Editing an antibody Fv against a KaiB domain-containing protein from Agreia

Target sequence: MTETSTPRSAELTLLVAGESSATRSARATLDTLIGDGLAEASHVRVIDILQQPDYALRYRVYFTPSLIVETSTATTTIVGDLHELDEVRSLLAAA

Starting Fv, numbered sequentially along its heavy (H:) and light (L:) chains: VH: QVQLQESGPGLVKPSETLSLTCTVSGFSVNKHDNHWVRQAPGKGLEWLGVIFLDGITKYNTPFTSRLTISVDTSKNQFSLKLSSVTAADTAVYYCAREIALAFDHWGQGTLVTVSS VL: EIVLTQSPDFQSVTPKEKVTITCRASQSVYEELHWYQQKPDQSPKLLIKHATTLLSGIPSRFSGSGSGTDFTLTINSLEAEDAATYYCQQGYSFPFTFGQGTKLEIK

This is the structural model for those sequences.
């Protein structure tokens, strides 16, 4: 009875630089992941590096939007608008 | 389960090099950023440095001339070398894994005493 | 470097009482302020990340608040097992820094 699937513990950090169509697409993908229960809202952050530029240096990203997915086993960076929802779902399920 | 464990000599002579290894399990050492933190007896926590998942390092300013952090992916380990030690380097040394800028798992710590 | 100043340094507390620990940053760290508990002879344990997010398995009597430069850790009804030293840590800017610690003891 106590053998349950691993909780959704991934930390998701989306780095953006202001507004763009790619950023809107990436945000919509994050919203879908939260609504589907694959991500927890309290473990999702969206950070605008124009407002908080040390994050770009801290995460060492060149392009926005970039999604940093940190699970118990790996850190993966996905660049772009995150339009491939199944790719992101597969990464979270592999966690 | 995620685990980190420090190992190395507990006694080091002044002017010599302190050398520690952190063995990790439950994740691959090159899949997260990993840190060294120390705590002198009765004192607070001091961040020493990080090795990023790609092998790049960054060190706290007072240690830049003496500290080397390295990784051995084949052994799933990362290591610390601190040269020219003095009594001020006596501390418990922790390795820690970072997720989202916080340290979610720590080793048990190992005391290193610098004494003649 | 960002200096984190905790208050108080030490507090002796009666069980069931509310405890408040503060952490002040010398410049904004936004929400990148994390809280750790360290019991004697143990490594630190992450309690709260990003100022307010309670880690899984941490009792709900713990909560965090604040942003920018002023942060608070609250233990709503202290239990004997909460006797420990508490540290804040900022993760916004290198070098990462810790507060000096707040030691809680049970009366």
């Amino acid at each position: 009875m106590t053998e349950t699937s691993t909780p959704r513990s991934a930390e998701l950090t989306l780095l953006v630089a202001g507004e763009s169509s790619a950023t809107r697409s990436a945000r919509a993908t994050l919203d879908t992941l939260i609504g589907d229960g694959l991500a927890e809202a309290s473990h999702v952050r969206v950070i605008d590096i124009l407002q908080q530029p040390d994050y770009a240096l801290r995460y060492r990203v060149y392009f926005t939007p970039s999604l940093i997915v940190e699970t118990s086993t790996a850190t993966t960076t996905i660049v772009g608008d995150l339009h491939e929802l199944d790719e992101v779902r597969s990464l979270l399920a592999a966690a | 389960q995620v685990q980190l464990q420090e190992s190395g000599p507990g006694l080091v002579k002044p002017s010599e090099t302190l050398s520690l290894t952190c063995t990790v399990s439950g994740f691959s050492v090159n899949k997260h950023d990993n840190h060294w933190v120390r705590q002198a007896p009765g004192k607070g926590l001091e961040w020493l440095g990080v090795i990023f998942l790609d092998g790049i390092t960054k060190y706290n300013t007072p240690f830049t001339s003496r500290l080397t952090i390295s990784v051995d992916t084949s052994k799933n380990q990362f290591s610390l070398k601190l040269s020219s030690v003095t009594a001020a380097d006596t501390a418990v040394y922790y390795c820690a894994r970072e997720i989202a800028l916080a340290f979610d798992h720590w080793g048990q710590g190992t005391l290193v005493t610098v004494s003649s | 470097e960002i200096v984190l100043t905790q208050s108080p340094d030490f507090q002796s507390v009666t069980p069931k009482e509310k405890v408040t620990i503060t952490c002040r940053a010398s410049q904004s760290v936004y929400e990148e302020l994390h809280w750790y508990q360290q019991k004697p002879d143990q490594s630190p344990k992450l309690l709260i990340k990003h100022a307010t997010t309670l880690l899984s398995g941490i009792p709900s009597r713990f909560s965090g608040s604040g942003s920018g430069t002023d942060f608070t850790l609250t233990i709503n009804s202290l239990e004997a097992e909460d006797a420990a030293t508490y540290y804040c840590q900022q993760g916004y800017s290198f070098p990462f820094t810790f507060g000096q610690g707040t030691k809680l003891e049970i009366k």

Every structure, gain, loss and tie described here is a computational estimate, not a measurement.

1. Problem: Might H:Ala100Ser + L:Tyr92Thr weaken predicted binding? In the starting design, the first parent, H:Ala100 touches target Glu11 and hydrogen-bonds through its backbone to Glu70, while L:Tyr92 lies against target Asp54 and Tyr55. Solution: No, predicted binding is stronger, and this becomes the parent. The serine hydroxyl adds a bond to Glu70. The smaller threonine touches only Asp54, which gains hydrogen bonds from L:Tyr30. Better pairing with either acidic residue could explain the gain.

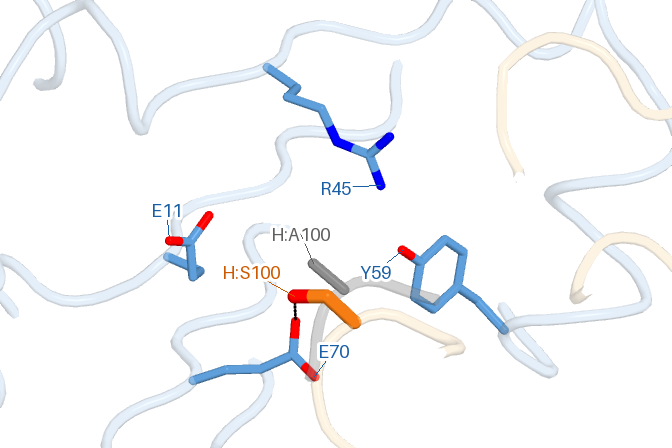
H:Ala100Ser, with the old side chain gray, the new one orange, and target Glu11, Arg45, Tyr59 and Glu70 blue. Dashes in these pictures mark polar contacts in a single prediction; the text follows the consensus of the predictions, so the two can differ.

2. Problem: Which is predicted to bind more strongly, H:Leu53Gly + H:Leu101Val or the parent? H:Leu53 rests on target Thr75, and H:Leu101 sits against target Tyr55, Arg58 and Tyr59. Solution: The parent, by a wide predicted margin. The variant cannot be placed reliably on the target. Both edits remove nonpolar bulk, so lost packing is a plausible cause.

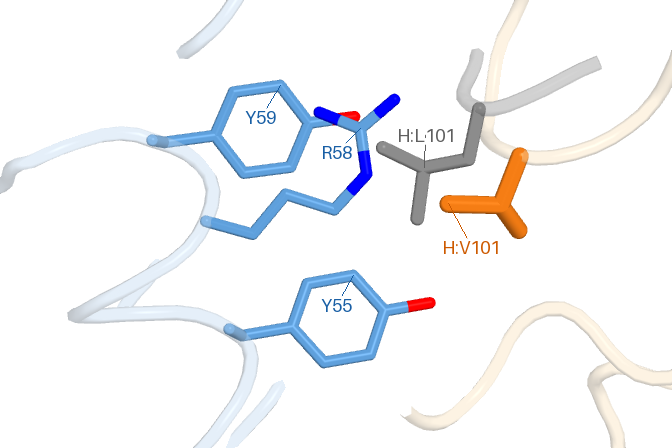
H:Leu101Val beside target Tyr55, Arg58 and Tyr59.

3. Problem: Does H:His32Leu + H:Ser100Ala + H:Leu101Pro improve modelled affinity? H:His32 hydrogen-bonds to the backbone of target Thr71 and Ala74, H:Ser100 bonds to target Glu70, and H:Leu101 meets target Tyr55, Arg58 and Tyr59. Solution: No, computed affinity is far poorer. Leucine touches target residues 73 to 75 without hydrogen bonds, alanine keeps only the backbone bond to Glu70, and proline just grazes Arg58. Any of these losses may contribute.

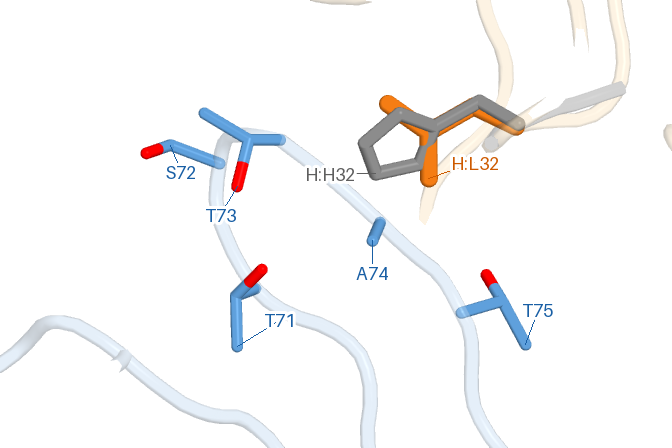
H:His32Leu beside target Thr71 to Thr75.

4. Problem: How does L:Thr53Arg + L:Phe94Tyr affect the bound state? L:Thr53, in CDR-L2, has no lasting target contact, and L:Phe94, in CDR-L3, leans on target Arg58. Solution: The modelled complex is stabilised, and both edits carry forward. The long, positive arginine forms a salt bridge with target Glu11, bonds to the Ser42 backbone and touches His43. Tyrosine stays on Arg58. The arginine offers the more visible explanation, but the tyrosine may also help.

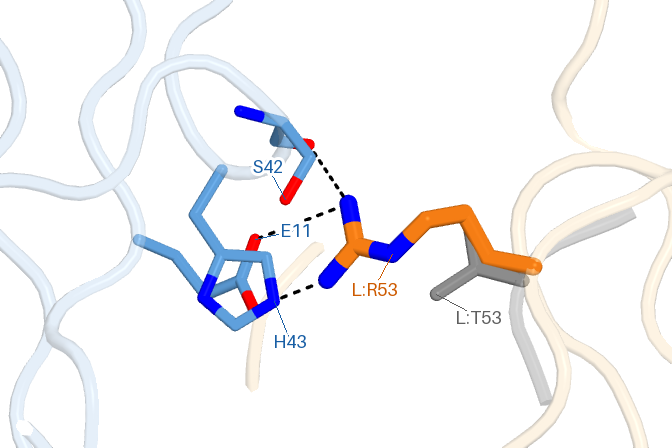
L:Thr53Arg with target Glu11, Ser42 and His43.

5. Problem: H:Phe52Tyr + H:Leu53Asn: keep or toss? These CDR-H2 neighbours lie against target Arg60 and Thr75, respectively. Solution: Toss; predicted binding worsens. Tyrosine holds the Arg60 contact, but the polar asparagine only brushes Arg60 and Thr75. Elsewhere, H:Glu98 loses its salt bridge to target Arg58. Giving up the leucine's packing may be part of the cost.

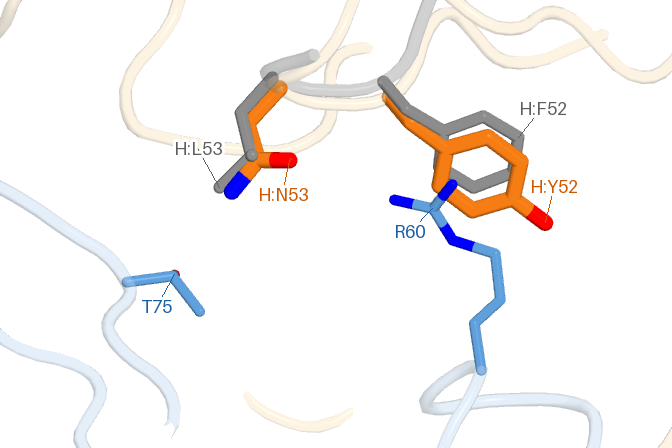
H:Phe52Tyr + H:Leu53Asn near target Arg60 and Thr75.

6. Problem: Could you tell me whether H:His32Tyr + H:Leu101Tyr is expected to make a weaker binder? H:His32, in CDR-H1, hydrogen-bonds along the target turn from Thr71 to Thr75, and H:Leu101, in CDR-H3, nestles against target Tyr55, Arg58 and Tyr59. Solution: Yes, it is predicted to be much weaker. No dependable bound arrangement emerges. Tyrosine may be too large for one or both sites, and is unlikely to reproduce the histidine's bonding geometry.

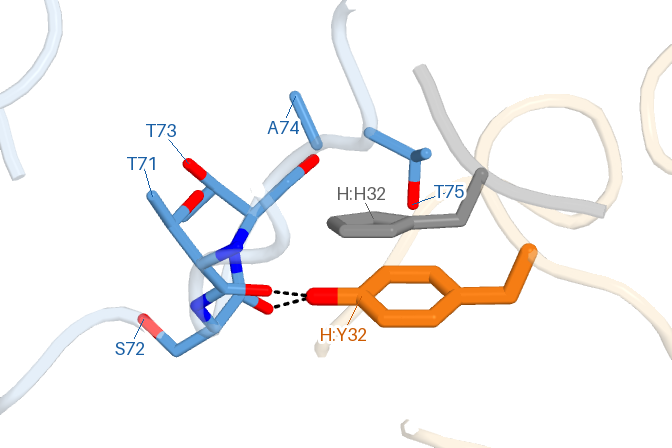
H:His32Tyr alongside target Thr71 to Thr75.

7. Problem: How does H:Phe52Arg + L:Arg53Ser rank against the parent? H:Phe52 contacts target Arg60, while L:Arg53 engages target Glu11, Ser42 and His43. Solution: The parent is expected to bind far more strongly. The variant's placement is uncertain, but its chemistry suggests two penalties: a positive charge is brought near Arg60, and a salt bridge to Glu11 is removed.

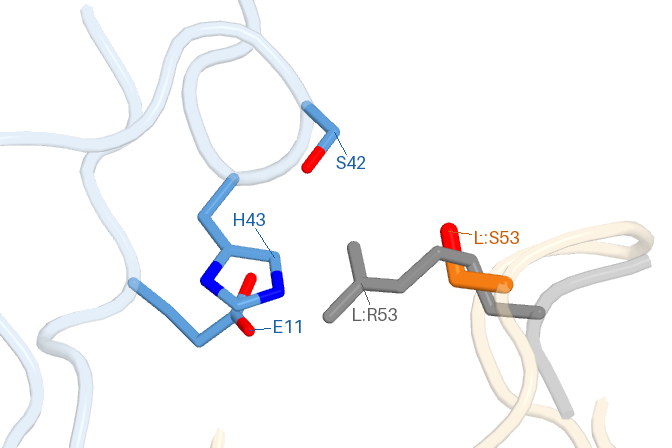
L:Arg53Ser with target Glu11, Ser42 and His43.

8. Problem: Does H:Phe52Tyr + H:Leu53Asn + H:Arg97Leu give better computed affinity than the parent has? The first two positions touch target Arg60 and Thr75, and H:Arg97 bonds to the backbone of target Ser72. Solution: No, predicted affinity is about equal, so the parent stays. Tyrosine and asparagine behave as in step 5, and the new leucine hardly reaches Ser72. Only H:Arg97Leu separates this variant from that one, so it appears to offset the earlier loss. The benefit may be indirect: H:His32 now packs against Ser72, H:Ile99 touches target Glu11, and H:Ser100 bonds to target Arg45.

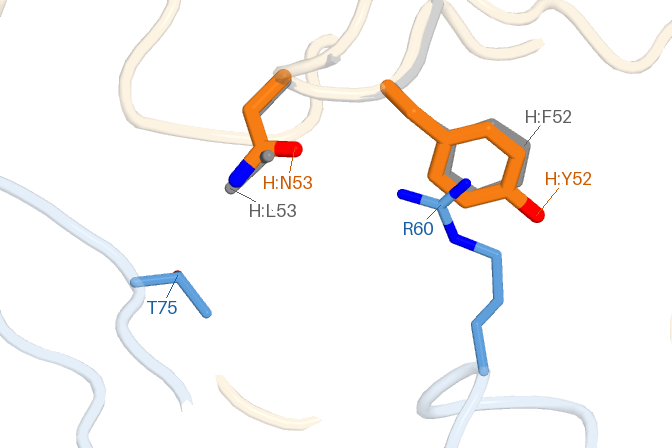
H:Phe52Tyr + H:Leu53Asn beside target Arg60 and Thr75.

9. Problem: How would you characterise the impact of H:Asn34Leu + H:Phe52Tyr + H:Arg97Leu? H:Asn34 makes no regular target contact, H:Phe52 rests on target Arg60, and H:Arg97 bonds to target Ser72. Solution: The bound state is predicted to be stabilised, making this the new parent. Tyrosine stays on Arg60, and neither new leucine steadily touches the target. H:Val2, H:His32 and H:Ser100 gain contacts with target Ser72, Thr75 and Arg45, respectively, although bonds to target Arg58 and Ser42 are lost. The leucines may help by settling the binder's loops. The advantage over step 8 could come from H:Leu34, from retaining H:Leu53, or from both.

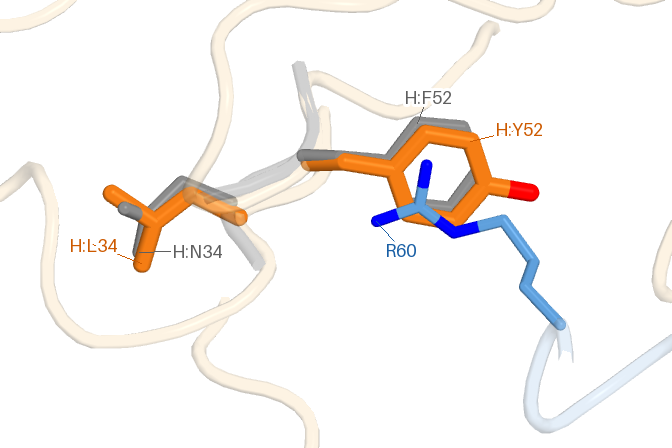
H:Asn34Leu + H:Phe52Tyr, shown with target Arg60.

10. Problem: Keep or toss H:Ser100Arg + H:Leu101Trp + L:Glu31Met? H:Ser100 bonds to target Arg45, Tyr59 and Glu70, H:Leu101 contacts target Tyr55, Arg58 and Tyr59, and L:Glu31 skims Tyr55. Solution: Toss; computed binding falls sharply, and no trustworthy complex is found. Two bulky residues probably crowd the CDR-H3 contact, and the arginine may also repel Arg45.

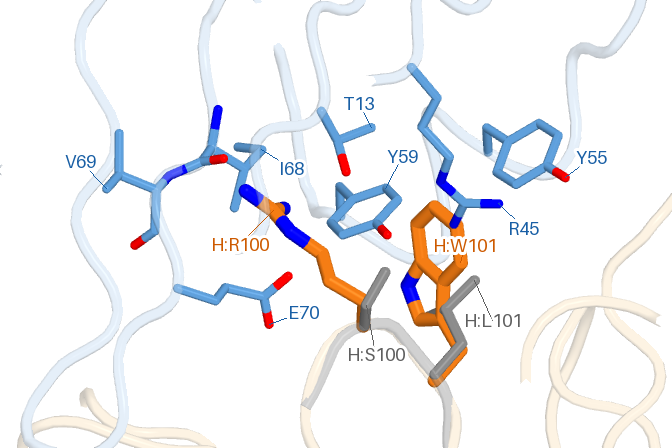
H:Ser100Arg + H:Leu101Trp laid onto the parent's pose, near target Arg45, Tyr55, Tyr59 and Glu70.

11. Problem: Would H:Lys31Gln + L:Tyr94Phe be expected to weaken the binder? H:Lys31 touches target Ala74 and pairs backbone to backbone with Thr75, while L:Tyr94 lies on target Arg58. Solution: Yes, predicted binding is weaker. Both new residues preserve those contacts, and only the packing of H:His32 against Thr75 disappears. The contacts do little to explain this result.

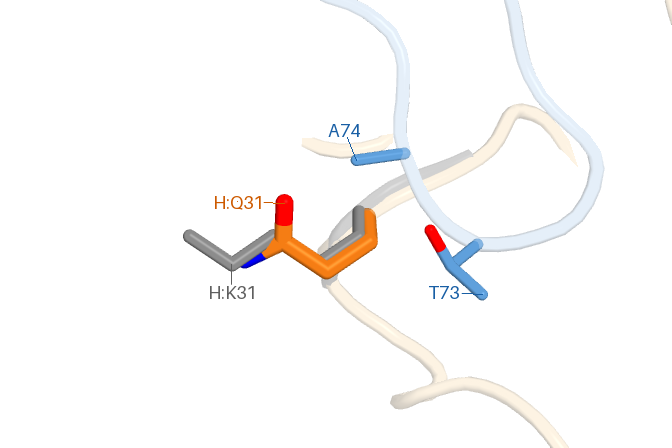
H:Lys31Gln next to target Thr73 and Ala74.

12. Problem: Between H:His32Met + L:Glu32Lys and the parent, which is expected to bind more strongly? H:His32 grips the target's Thr71 to Thr75 turn. L:Glu32, in CDR-L1, forms a salt bridge with target Arg45 and a hydrogen bond with Tyr55. Solution: The parent is predicted to be far stronger. The variant shifts on the target. Methionine touches the turn without hydrogen bonds, and lysine sets a positive charge against Arg45. Lost bonds and charge repulsion probably both matter.

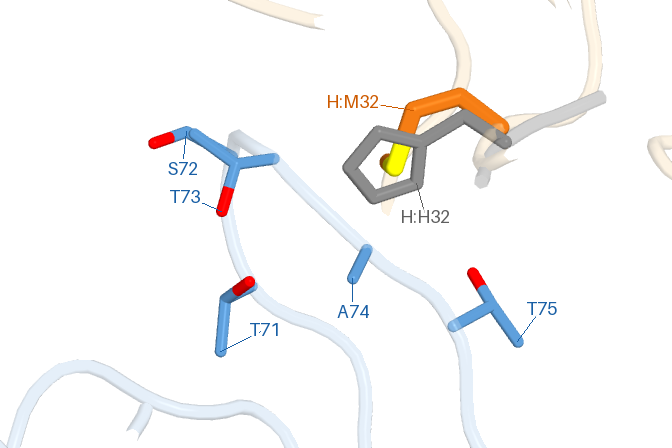
H:His32Met beside target Thr71 to Thr75.

13. Problem: Is computed affinity better with H:Tyr52Arg + L:Glu31Met + L:Gly91Gln? H:Tyr52 leans on target Arg60, while the light-chain residues only graze target Tyr55 and Arg58, respectively. Solution: No, expected affinity is much poorer. The binder moves, the new arginine sits near Arg60, methionine makes no lasting contact, and the glutamine backbone bonds to Arg58. H:Ser100 loses its bonds to target Arg45 and Tyr59. Repulsion from Arg60 is a likely contributor, consistent with step 7.

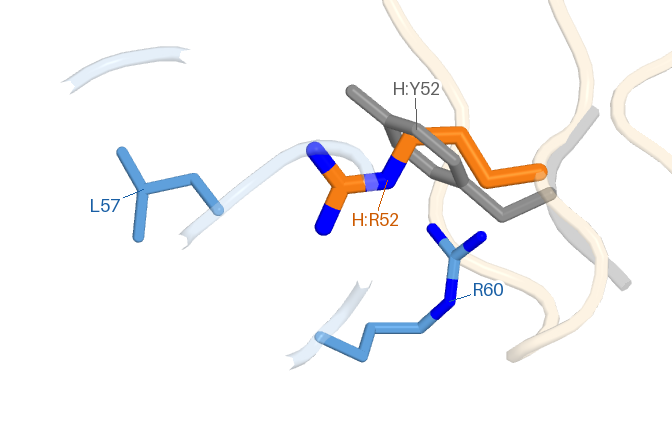
H:Tyr52Arg near target Leu57 and Arg60, with the parent laid onto the new pose.

14. Problem: What does H:His32Leu + L:Phe96Tyr do to the bound state? H:His32 bonds to the target's Thr71 to Thr75 turn, and L:Phe96 touches target Arg58. Solution: The modelled complex is greatly destabilised. Tyrosine still meets Arg58, but the binder shifts, leucine has no steady hold on the target, and H:Lys31 lets go of Ala74 and Thr75. Every variant replacing this histidine has fared badly, suggesting that it anchors the turn, though each carries other edits too.

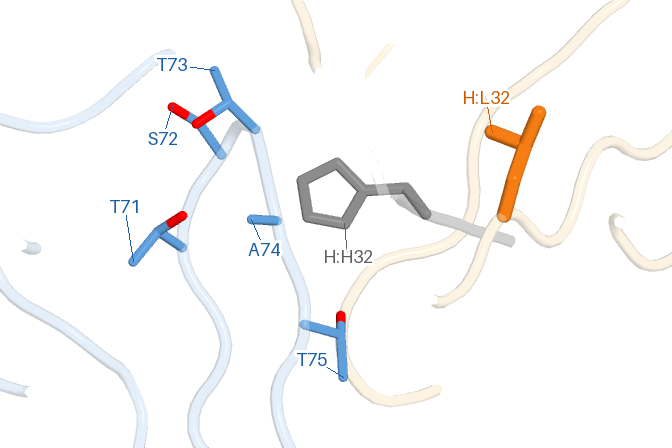
H:His32Leu with target Thr71 to Thr75.

15. Problem: H:Tyr52Arg + H:Leu101Pro + H:Asp104Tyr: keep or toss, binding-wise? H:Tyr52 contacts target Arg60, H:Leu101 covers target Tyr55, Arg58 and Tyr59, and H:Asp104 lies near the similarly negative target Glu11. Solution: Toss; predicted binding is far worse. H:Tyr104 replaces the charge conflict with a hydrogen bond to Glu11, but arginine creates another conflict at Arg60, and proline scarcely touches the leucine's former partners. These costs seem to swamp any benefit.

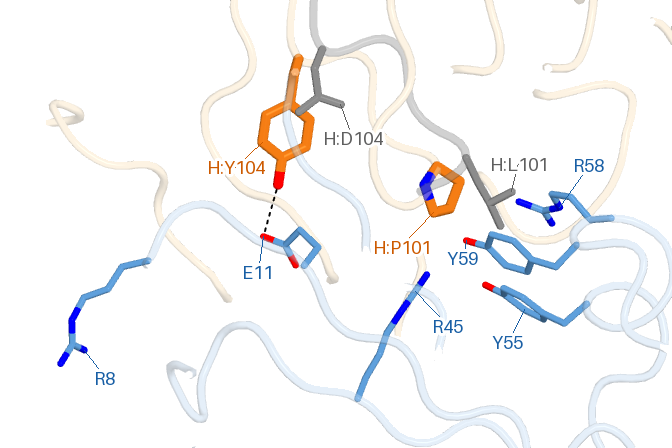
H:Leu101Pro + H:Asp104Tyr with target Glu11, Arg45, Tyr55, Arg58 and Tyr59.

16. Problem: Is H:Leu101Trp + L:Tyr94Phe predicted to make this a weaker binder? H:Leu101 sits against target Tyr55, Arg58 and Tyr59, and L:Tyr94 also touches Arg58. Solution: Yes, computed binding is much weaker. Both replacements keep the same partners, but H:His32 and H:Leu53 stop packing against target Thr75, and H:Ser100 loses its bond to target Arg45. Although new polar contacts form elsewhere, the large tryptophan may disturb the surrounding fit. L:Tyr94Phe, also present in step 11, may share the blame.

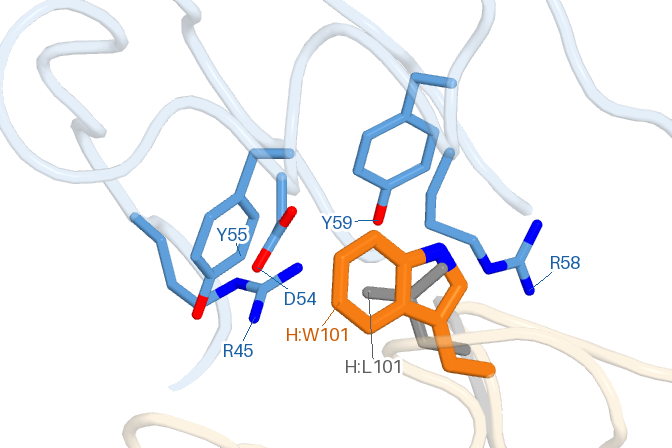
H:Leu101Trp among target Arg45, Asp54, Tyr55, Arg58 and Tyr59.

The best design is the one from step 9, predicted to bind far better than the start, with a confidently modelled interface. It carries H:Asn34Leu + H:Phe52Tyr + H:Arg97Leu + H:Ala100Ser + L:Thr53Arg + L:Tyr92Thr + L:Phe94Tyr.

Final sequence: VH: QVQLQESGPGLVKPSETLSLTCTVSGFSVNKHDLHWVRQAPGKGLEWLGVIYLDGITKYNTPFTSRLTISVDTSKNQFSLKLSSVTAADTAVYYCALEISLAFDHWGQGTLVTVSS VL: EIVLTQSPDFQSVTPKEKVTITCRASQSVYEELHWYQQKPDQSPKLLIKHATRLLSGIPSRFSGSGSGTDFTLTINSLEAEDAATYYCQQGTSYPFTFGQGTKLEIK

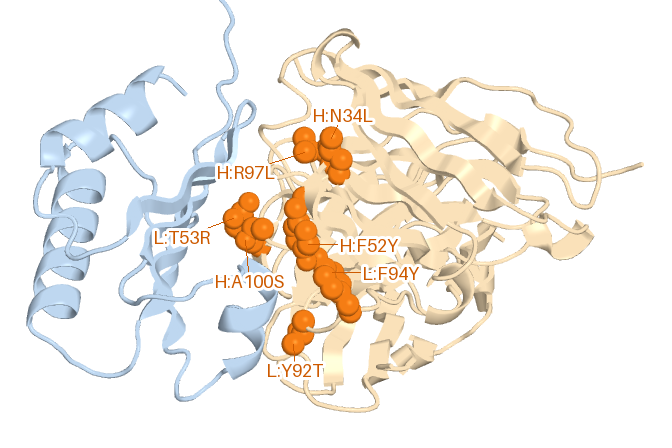
The whole final complex, with the target pale blue, the binder pale orange and the side chains that differ from the start as orange spheres.

What does this target want from a binder? Since the edits come in groups, most single-position preferences are inferences. On the heavy chain, the predictions favor H:His32 hydrogen-bonding to the target's Thr71 to Thr75 turn, with the nonpolar H:Leu53 against Thr75. They favor a small polar residue, H:Ser100, among target Arg45, Tyr59 and Glu70, and a medium-sized hydrophobic one, H:Leu101, against target Tyr55, Arg58 and Tyr59. H:Leu97, and perhaps H:Leu34, seem to help indirectly.

Around the target's charged residues, the predictions favor aromatic rings, opposite charges and hydrogen bonds. Target Arg60 takes H:Tyr52 and H:Asp54, Arg58 takes L:Tyr94 and L:Phe96, Arg45 takes L:Glu32, and Glu11 takes L:Lys49 and L:Arg53. Target Asp54 bonds to L:Tyr30, with the compact L:Thr92 alongside. The predictions disfavor designs that put positive charge beside Arg45 or Arg60, replace H:His32, or exchange H:Leu101 for valine, proline or a large aromatic residue.